# Designing a minibinder for a pentapeptide repeat protein

The target, a pentapeptide repeat-containing protein from Enterobacterales: MAGSGMIYVNKDFSKVRLKDKKFENLTFQDCTFSHCYFDGICLRECDFENCTFQSCSVNNVKHAFLKITDCAFSHSLIQGIDLAGIAFPHYFSLRECRLVCVDFTGLQLRKSTFTSSAFTDCAFEECNLSSADFSGSTFNLTEFRHSDLTGSDYSGTEGLDLNHHINEVKNIRIPQDAGIRILKRMGITIS

The starting binder, 63 residues long: MTEEEKEYQEAYNEAKKQAKKEGYKLKPDFLEKLKQDPYLVLDAQVYAQGVGDIPDSVKKEIE

Folding the sequences together gives this model.
Amino acid sequence: MAGSGMIYVNKDFSKVRLKDKKFENLTFQDCTFSHCYFDGICLRECDFENCTFQSCSVNNVKHAFLKITDCAFSHSLIQGIDLAGIAFPHYFSLRECRLVCVDFTGLQLRKSTFTSSAFTDCAFEECNLSSADFSGSTFNLTEFRHSDLTGSDYSGTEGLDLNHHINEVKNIRIPQDAGIRILKRMGITIS
Amino acid sequence: MTEEEKEYQEAYNEAKKQAKKEGYKLKPDFLEKLKQDPYLVLDAQVYAQGVGDIPDSVKKEIE
Repeated sequence: MAGSGMIYVNKDFSKVRLKDKKFENLTFQDCTFSHCYFDGICLRECDFENCTFQSCSVNNVKHAFLKITDCAFSHSLIQGIDLAGIAFPHYFSLRECRLVCVDFTGLQLRKSTFTSSAFTDCAFEECNLSSADFSGSTFNLTEFRHSDLTGSDYSGTEGLDLNHHINEVKNIRIPQDAGIRILKRMGITIS
Repeated sequence: MTEEEKEYQEAYNEAKKQAKKEGYKLKPDFLEKLKQDPYLVLDAQVYAQGVGDIPDSVKKEIE
């Protein structure tokens, strides 16, 4: 397929809008994506390394053999993406993002930074989120299940509802309302 | 014009501007090819930055 196997190094992509397109065997290293809109794209054997996504909208992405390493998303909308099954290592950060219907199942996200971001209908199942930073984030219809949350920071969050029976919660930092929800789950009412 | 069509037009305009600076002219159907070939969209962006070699996919579109 024409263009297959292309590698882009230190390139800037601005205001790229792609809908219902398929890409195969592309590598992006040290690239910046700004004000881009991607909807319904399919990524096969694509690799993103040390890339920055700023003010982007990334929607309904399908993938096979996708790699994401040391990528940073800021001020972006990310929705309708199943990240379960992406290959390790998979490191990325989120700052001031909105995530909707994103599945993080099985990811190794130790020390990840997911700050000031809104999570709606997202799933964190069987994740390693130890020492992760969720400070300032909001959660709606978003569950943590069977995950290691040891030492993670939820300061200033809203809507956090943790089930301590099915997650490791040692040394977490949580806001008062989340702590009250945990106590309520234990059968303790605070008035 | 839809937002998608505006973005293709903008990408075309930037590539055309770069081609003109270099003494080239893009084939008349370049815009339609951008709409059909997502790889060309990426390479046109690279070309419009004016550094390095002309991407092969863009070279094919120069008259």

The site lies mostly on strands near the target's N-terminus. There, nonpolar F13, L18, F23 and L26 sit alongside Y8 and the positively charged K11, R17 and K21. The binder's helix 3 covers most of this surface, while helix 1 reaches R17 and helix 2 meets K21.

All structures and binding effects here are computed, not measured. Edits are always to the binder, and each mutant is compared with its parent, the best design so far.

## Helix 1 and the length of helix 3

Does the E4Q/E7K mutant lose or gain affinity relative to the parent?

Prediction: It loses affinity. Both glutamates lie on helix 1 against target R17, and the mutant has no reliable pose. Removing two negative charges and adding a positive one probably suits that arginine poorly.

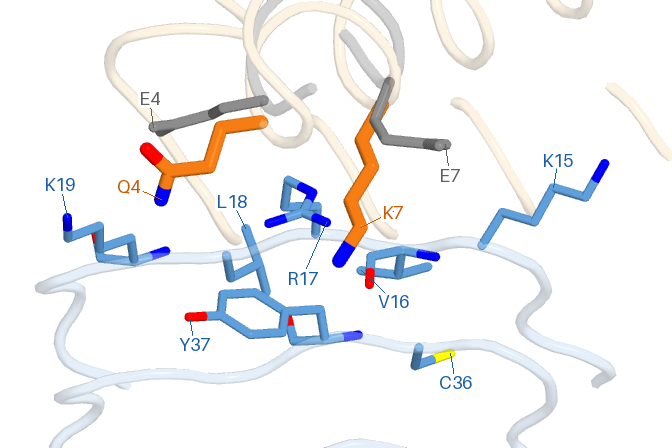
E4Q/E7K laid onto the parent's pose near target R17 and K19, with old side chains gray, new ones orange and target residues blue. Throughout, dashed lines are the polar contacts of just the one model drawn; only those that persist from model to model count as bonds in the text.

Does P38M/Y39T raise binding?

Prediction: It doesn't; it lowers it. On helix 3, P38 rests on target K21 and F23, while Y39 covers G3, F23 and L26 and hydrogen-bonds to E24's backbone. The mutant's placement is uncertain, and either edit could have disturbed this largely nonpolar fit.

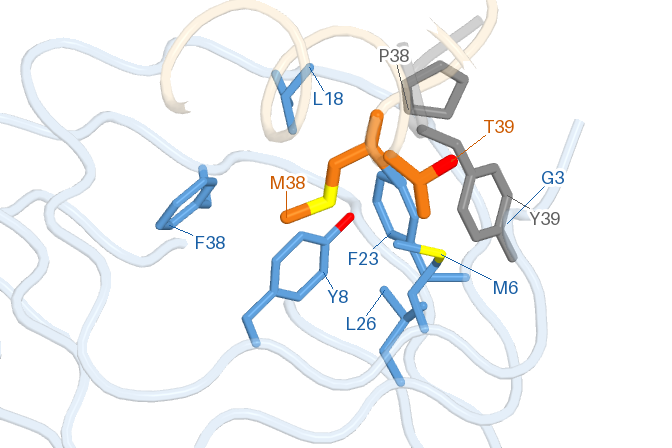
P38M/Y39T beside target L18, F23 and L26.

Does the Q45D mutant bind the target more tightly than the parent does?

Prediction: No, less tightly. Q45, on helix 3, touches target F13 and V16 and hydrogen-bonds to S14's backbone. No dependable pose emerges with aspartate, which cannot donate a side-chain hydrogen bond and may be repelled by target D12.

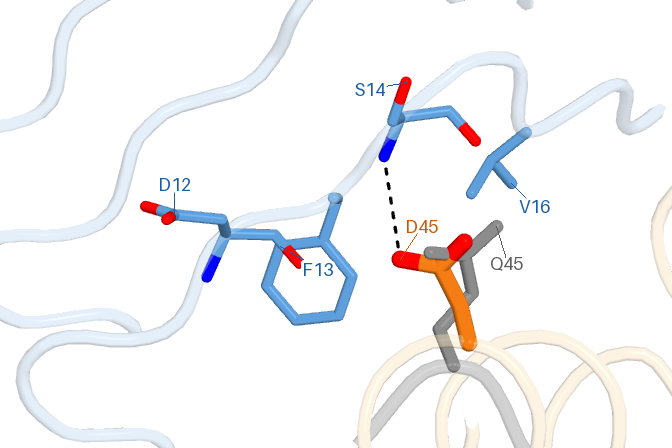
Q45D near target D12, F13, S14 and V16.

Is affinity lost or gained with E4Y/Y39T?

Prediction: It is lost. The edits remove the charge beside target R17 and the ring over F23 and L26, leaving the pose unresolved. Threonine 39 again accompanies a loss, but has not been tried alone.

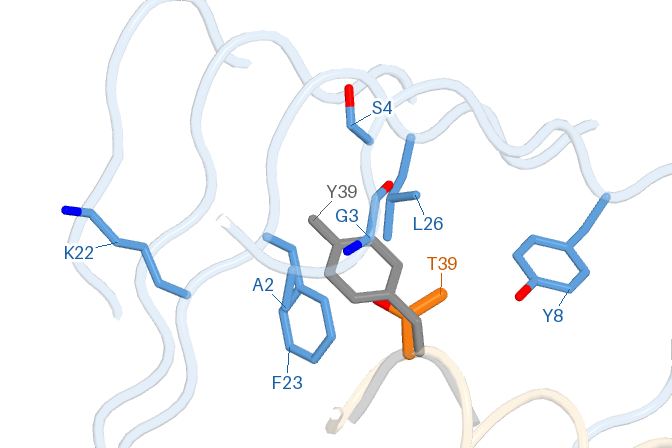
Y39T beside target F23 and L26.

Does Q45N/V46L raise binding?

Prediction: It does, by a large margin. N45 keeps the hydrogen bond to target S14's backbone and the contact with V16, but leaves F13. L46 meets Y8, K11 and F13 as valine did, and binder P38 now reaches L18. The larger leucine may fill its space better, though neither edit can be credited separately. Both are carried forward.

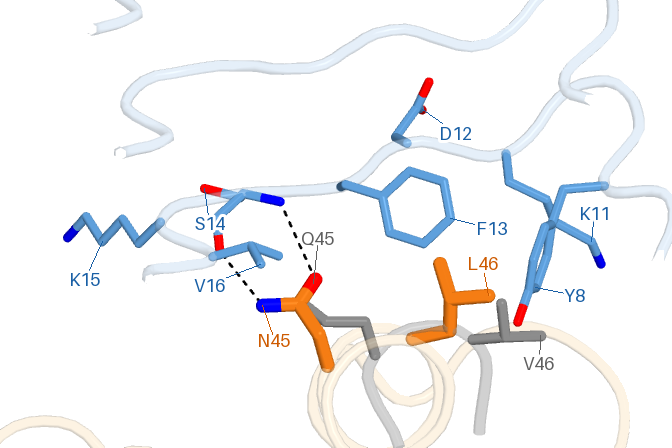
Q45N/V46L against target Y8, K11, F13, S14 and V16.

## The rim and the centre of the site

Does the E4A/Y39A mutant bind more tightly than this new parent?

Prediction: No, far less tightly. E4 only grazes target K19, whereas Y39 lies on S4, F23 and L26 and bonds to E24's backbone. The mutant cannot be placed reliably. Alanine probably covers too little at 39, though the missing charge may also matter.

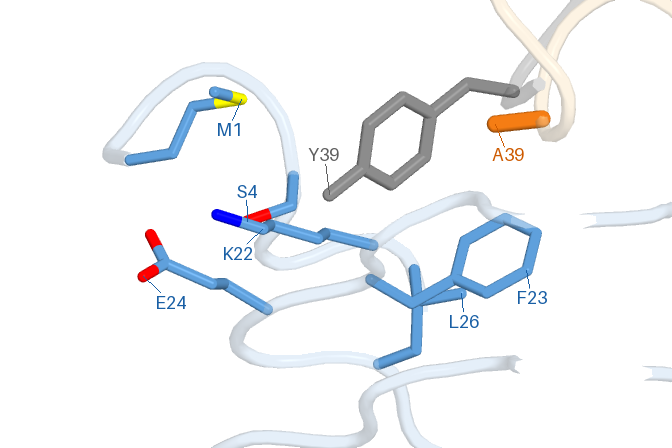
Y39A laid onto the parent's pose near target F23, E24 and L26.

Does Y8S/N45L lose or gain affinity?

Prediction: It loses a great deal. The binder's own Y8, on helix 1, just brushes target K21, while N45 bonds to S14's backbone. Leucine's side chain cannot make that bond, and serine might weaken the binder's fold. With no trustworthy pose, both explanations remain open.

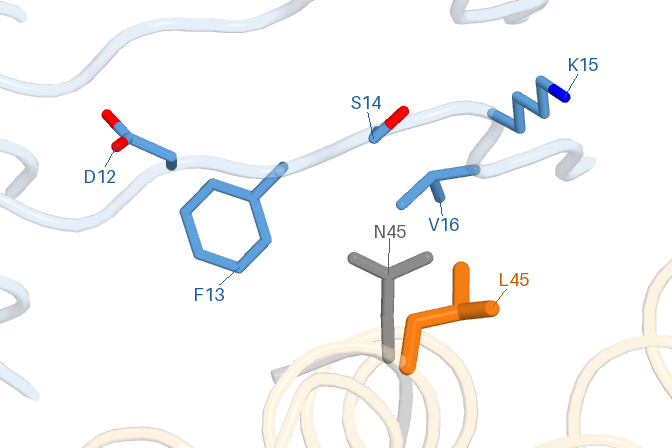
N45L laid onto the parent's pose near target S14 and V16.

Does E4R raise binding?

Prediction: It doesn't; it lowers it sharply. E4 hardly touches target K19, so its contacts don't explain the drop or the mutant's uncertain pose. Arginine may be repelled from a distance by target K19 and K21.

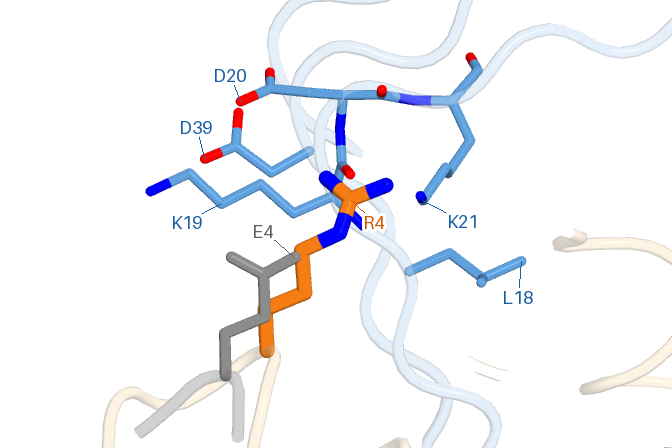
E4R laid onto the parent's pose near target K19, D20 and K21.

Does E7Q/L42Q bind the target more tightly than the parent does?

Prediction: No, much less tightly. E7 forms a salt bridge with target R17, and L42, midway along helix 3, nestles among Y8, F13, F23 and F28. No clear binding mode remains. The edits remove an ion pair and put a polar amide among aromatic rings, and either could be costly.

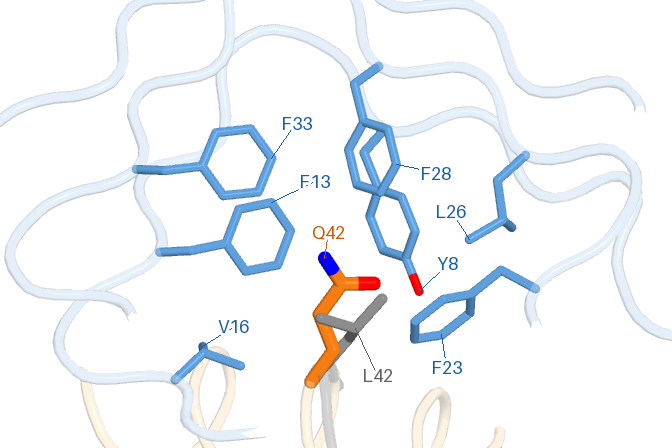
L42Q laid onto the parent's pose among target Y8, F13, F23 and F28.

## The nonpolar face of helix 3

Does the Y39I mutant lose or gain affinity?

Prediction: It gains affinity. Isoleucine gives up the contact with target S4 and the bond to E24's backbone, keeps F23 and L26, and adds A2 and G3. This suggests that snug nonpolar packing matters more here than the hydrogen bond. Y39I joins the parent.

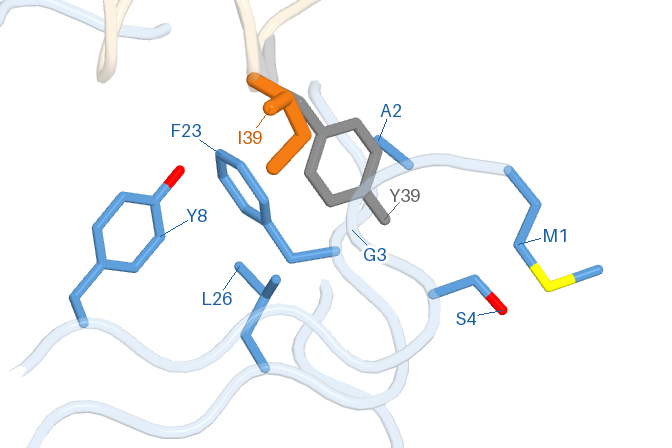
Y39I against target A2, G3, F23 and L26.

Does I39N/L46V raise binding?

Prediction: It doesn't; it lowers it greatly. One edit puts a polar group by target F23 and L26, and the other shortens the side chain over Y8, K11 and F13. The pose becomes uncertain, and the two effects cannot be separated here.

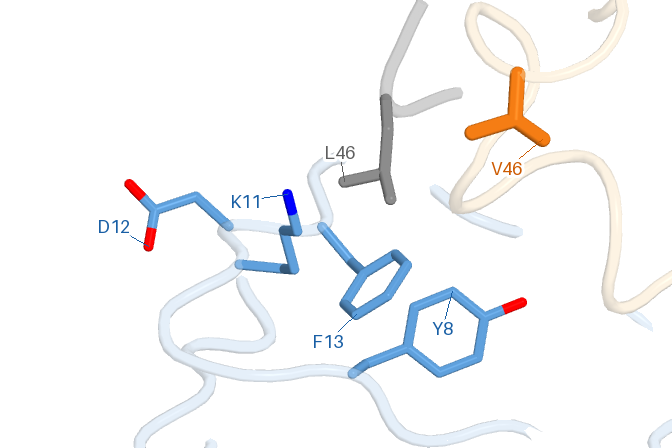
L46V laid onto the parent's pose near target Y8, K11 and F13.

Does the L42F mutant bind more tightly than the parent?

Prediction: No, far less tightly. L42 is surrounded by target Y8, F13, V16, F23 and F28, and phenylalanine yields no convincing pose. The ring is nonpolar too, but probably too bulky for this hollow.

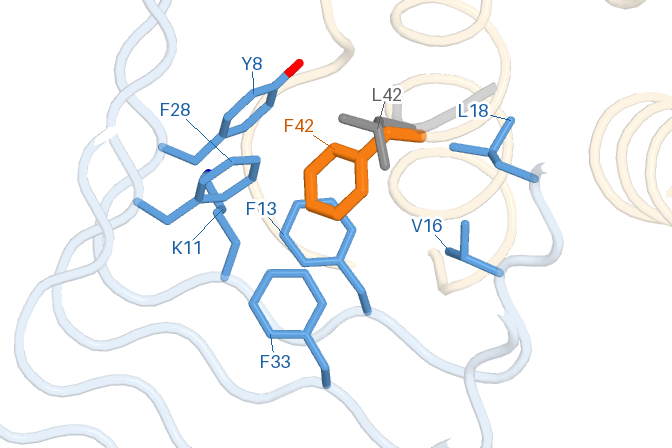
L42F laid onto the parent's pose among target Y8, F13, V16 and F28.

Is affinity lost or gained with I39N alone?

Prediction: Much of it is lost. I39 sits against target A2, G3, F23 and L26, and asparagine leaves the binder without a settled position. Although similar in size, it probably sheds water here without finding hydrogen-bond partners. This edit alone could account for the I39N/L46V result.

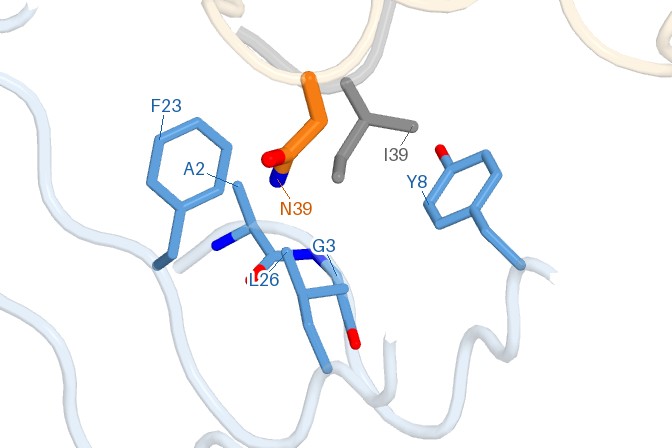
I39N laid onto the parent's pose near target A2, G3, F23 and L26.

Does P38Y/I39M raise binding?

Prediction: It doesn't; it lowers it steeply. P38 fits against target A2, L18, K21 and F23, with I39 beside it on F23 and L26. The mutant's pose is unreliable. Tyrosine may crowd the start of helix 3, or flexible methionine may fit less well than branched isoleucine.

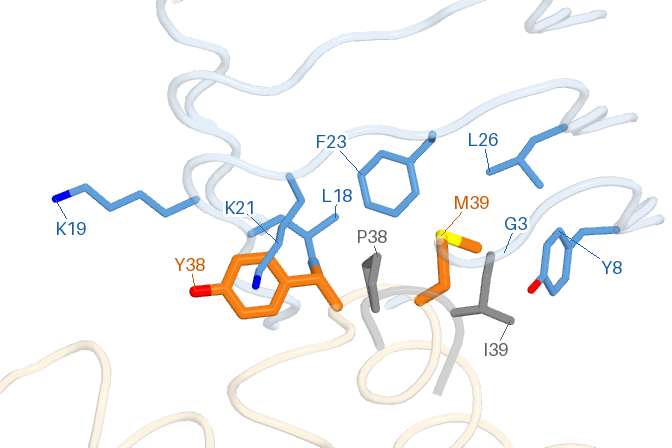
P38Y/I39M near target L18, K21, F23 and L26.

Does E4Y/L46D bind the target more tightly than the parent does?

Prediction: No, much less tightly. E4 skims target K19, while L46 covers Y8, K11 and F13, and the mutant cannot be positioned with confidence. Aspartate probably makes a poor partner for those rings despite the nearby lysine, though E4Y may share the blame.

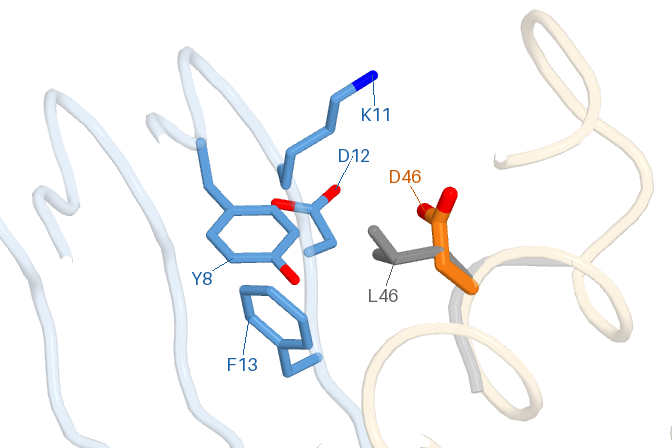
L46D laid onto the parent's pose near target Y8, K11, D12 and F13.

## The stretch from target R17 to K21

Does the E7F/K35G mutant lose or gain affinity?

Prediction: It gains affinity. Position 7 loses its salt bridge, but F7 lies against target R17, L18, K19 and Y37 and makes a backbone hydrogen bond to R17. On helix 2, G35 keeps the backbone bond to K21, which needs no side chain. Binder E4 also gains a salt bridge with K21. The ring's wider contact is a plausible cause, though neither edit is tried alone. Both are kept.

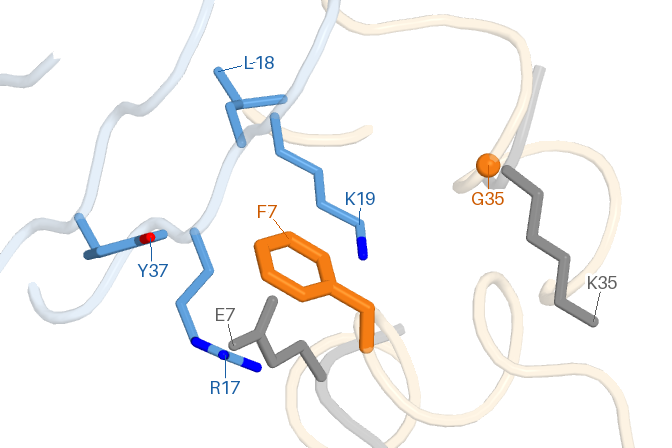
E7F/K35G, with target R17, L18, K19 and Y37 drawn.

## What this target wants

The best design carries E7F/K35G/Y39I/Q45N/V46L. It has a confidently modelled interface and is predicted to bind far better than the start.

Its sequence: MTEEEKFYQEAYNEAKKQAKKEGYKLKPDFLEKLGQDPILVLDANLYAQGVGDIPDSVKKEIE

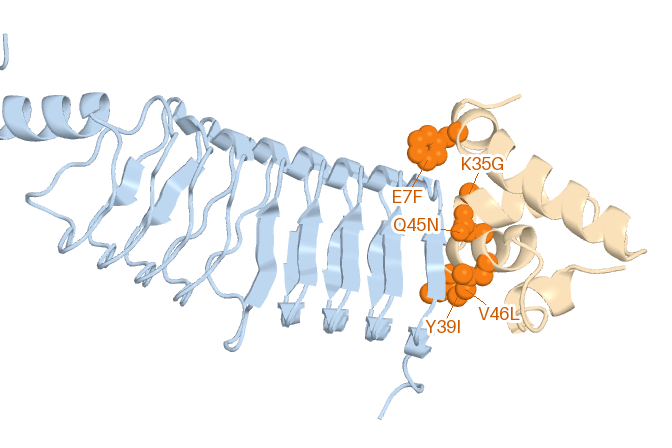
The final complex, with the target pale blue, the binder pale orange and side chains that differ from the start as orange spheres.

The predictions favor a well-fitted nonpolar face on helix 3: P38 and I39 over target F23, V41 on L18, L42 among the aromatic rings, and L46 over Y8, K11 and F13. Around it, they retain hydrogen bonds from binder D43 to target Y8, and from the neutral amides N45 and Q49 to the backbones of S14 and D12. Beyond helix 3, they favor an acidic residue at 4 near target K21, and an aromatic ring at 7 together with glycine at 35.

Single edits argue against arginine at 4, asparagine at 39, phenylalanine at 42 and aspartate at 45. Paired edits suggest, less firmly, avoiding lysine at 7, bulk at 38, small side chains at 39, polar ones at 42 or 46, and leucine at 45.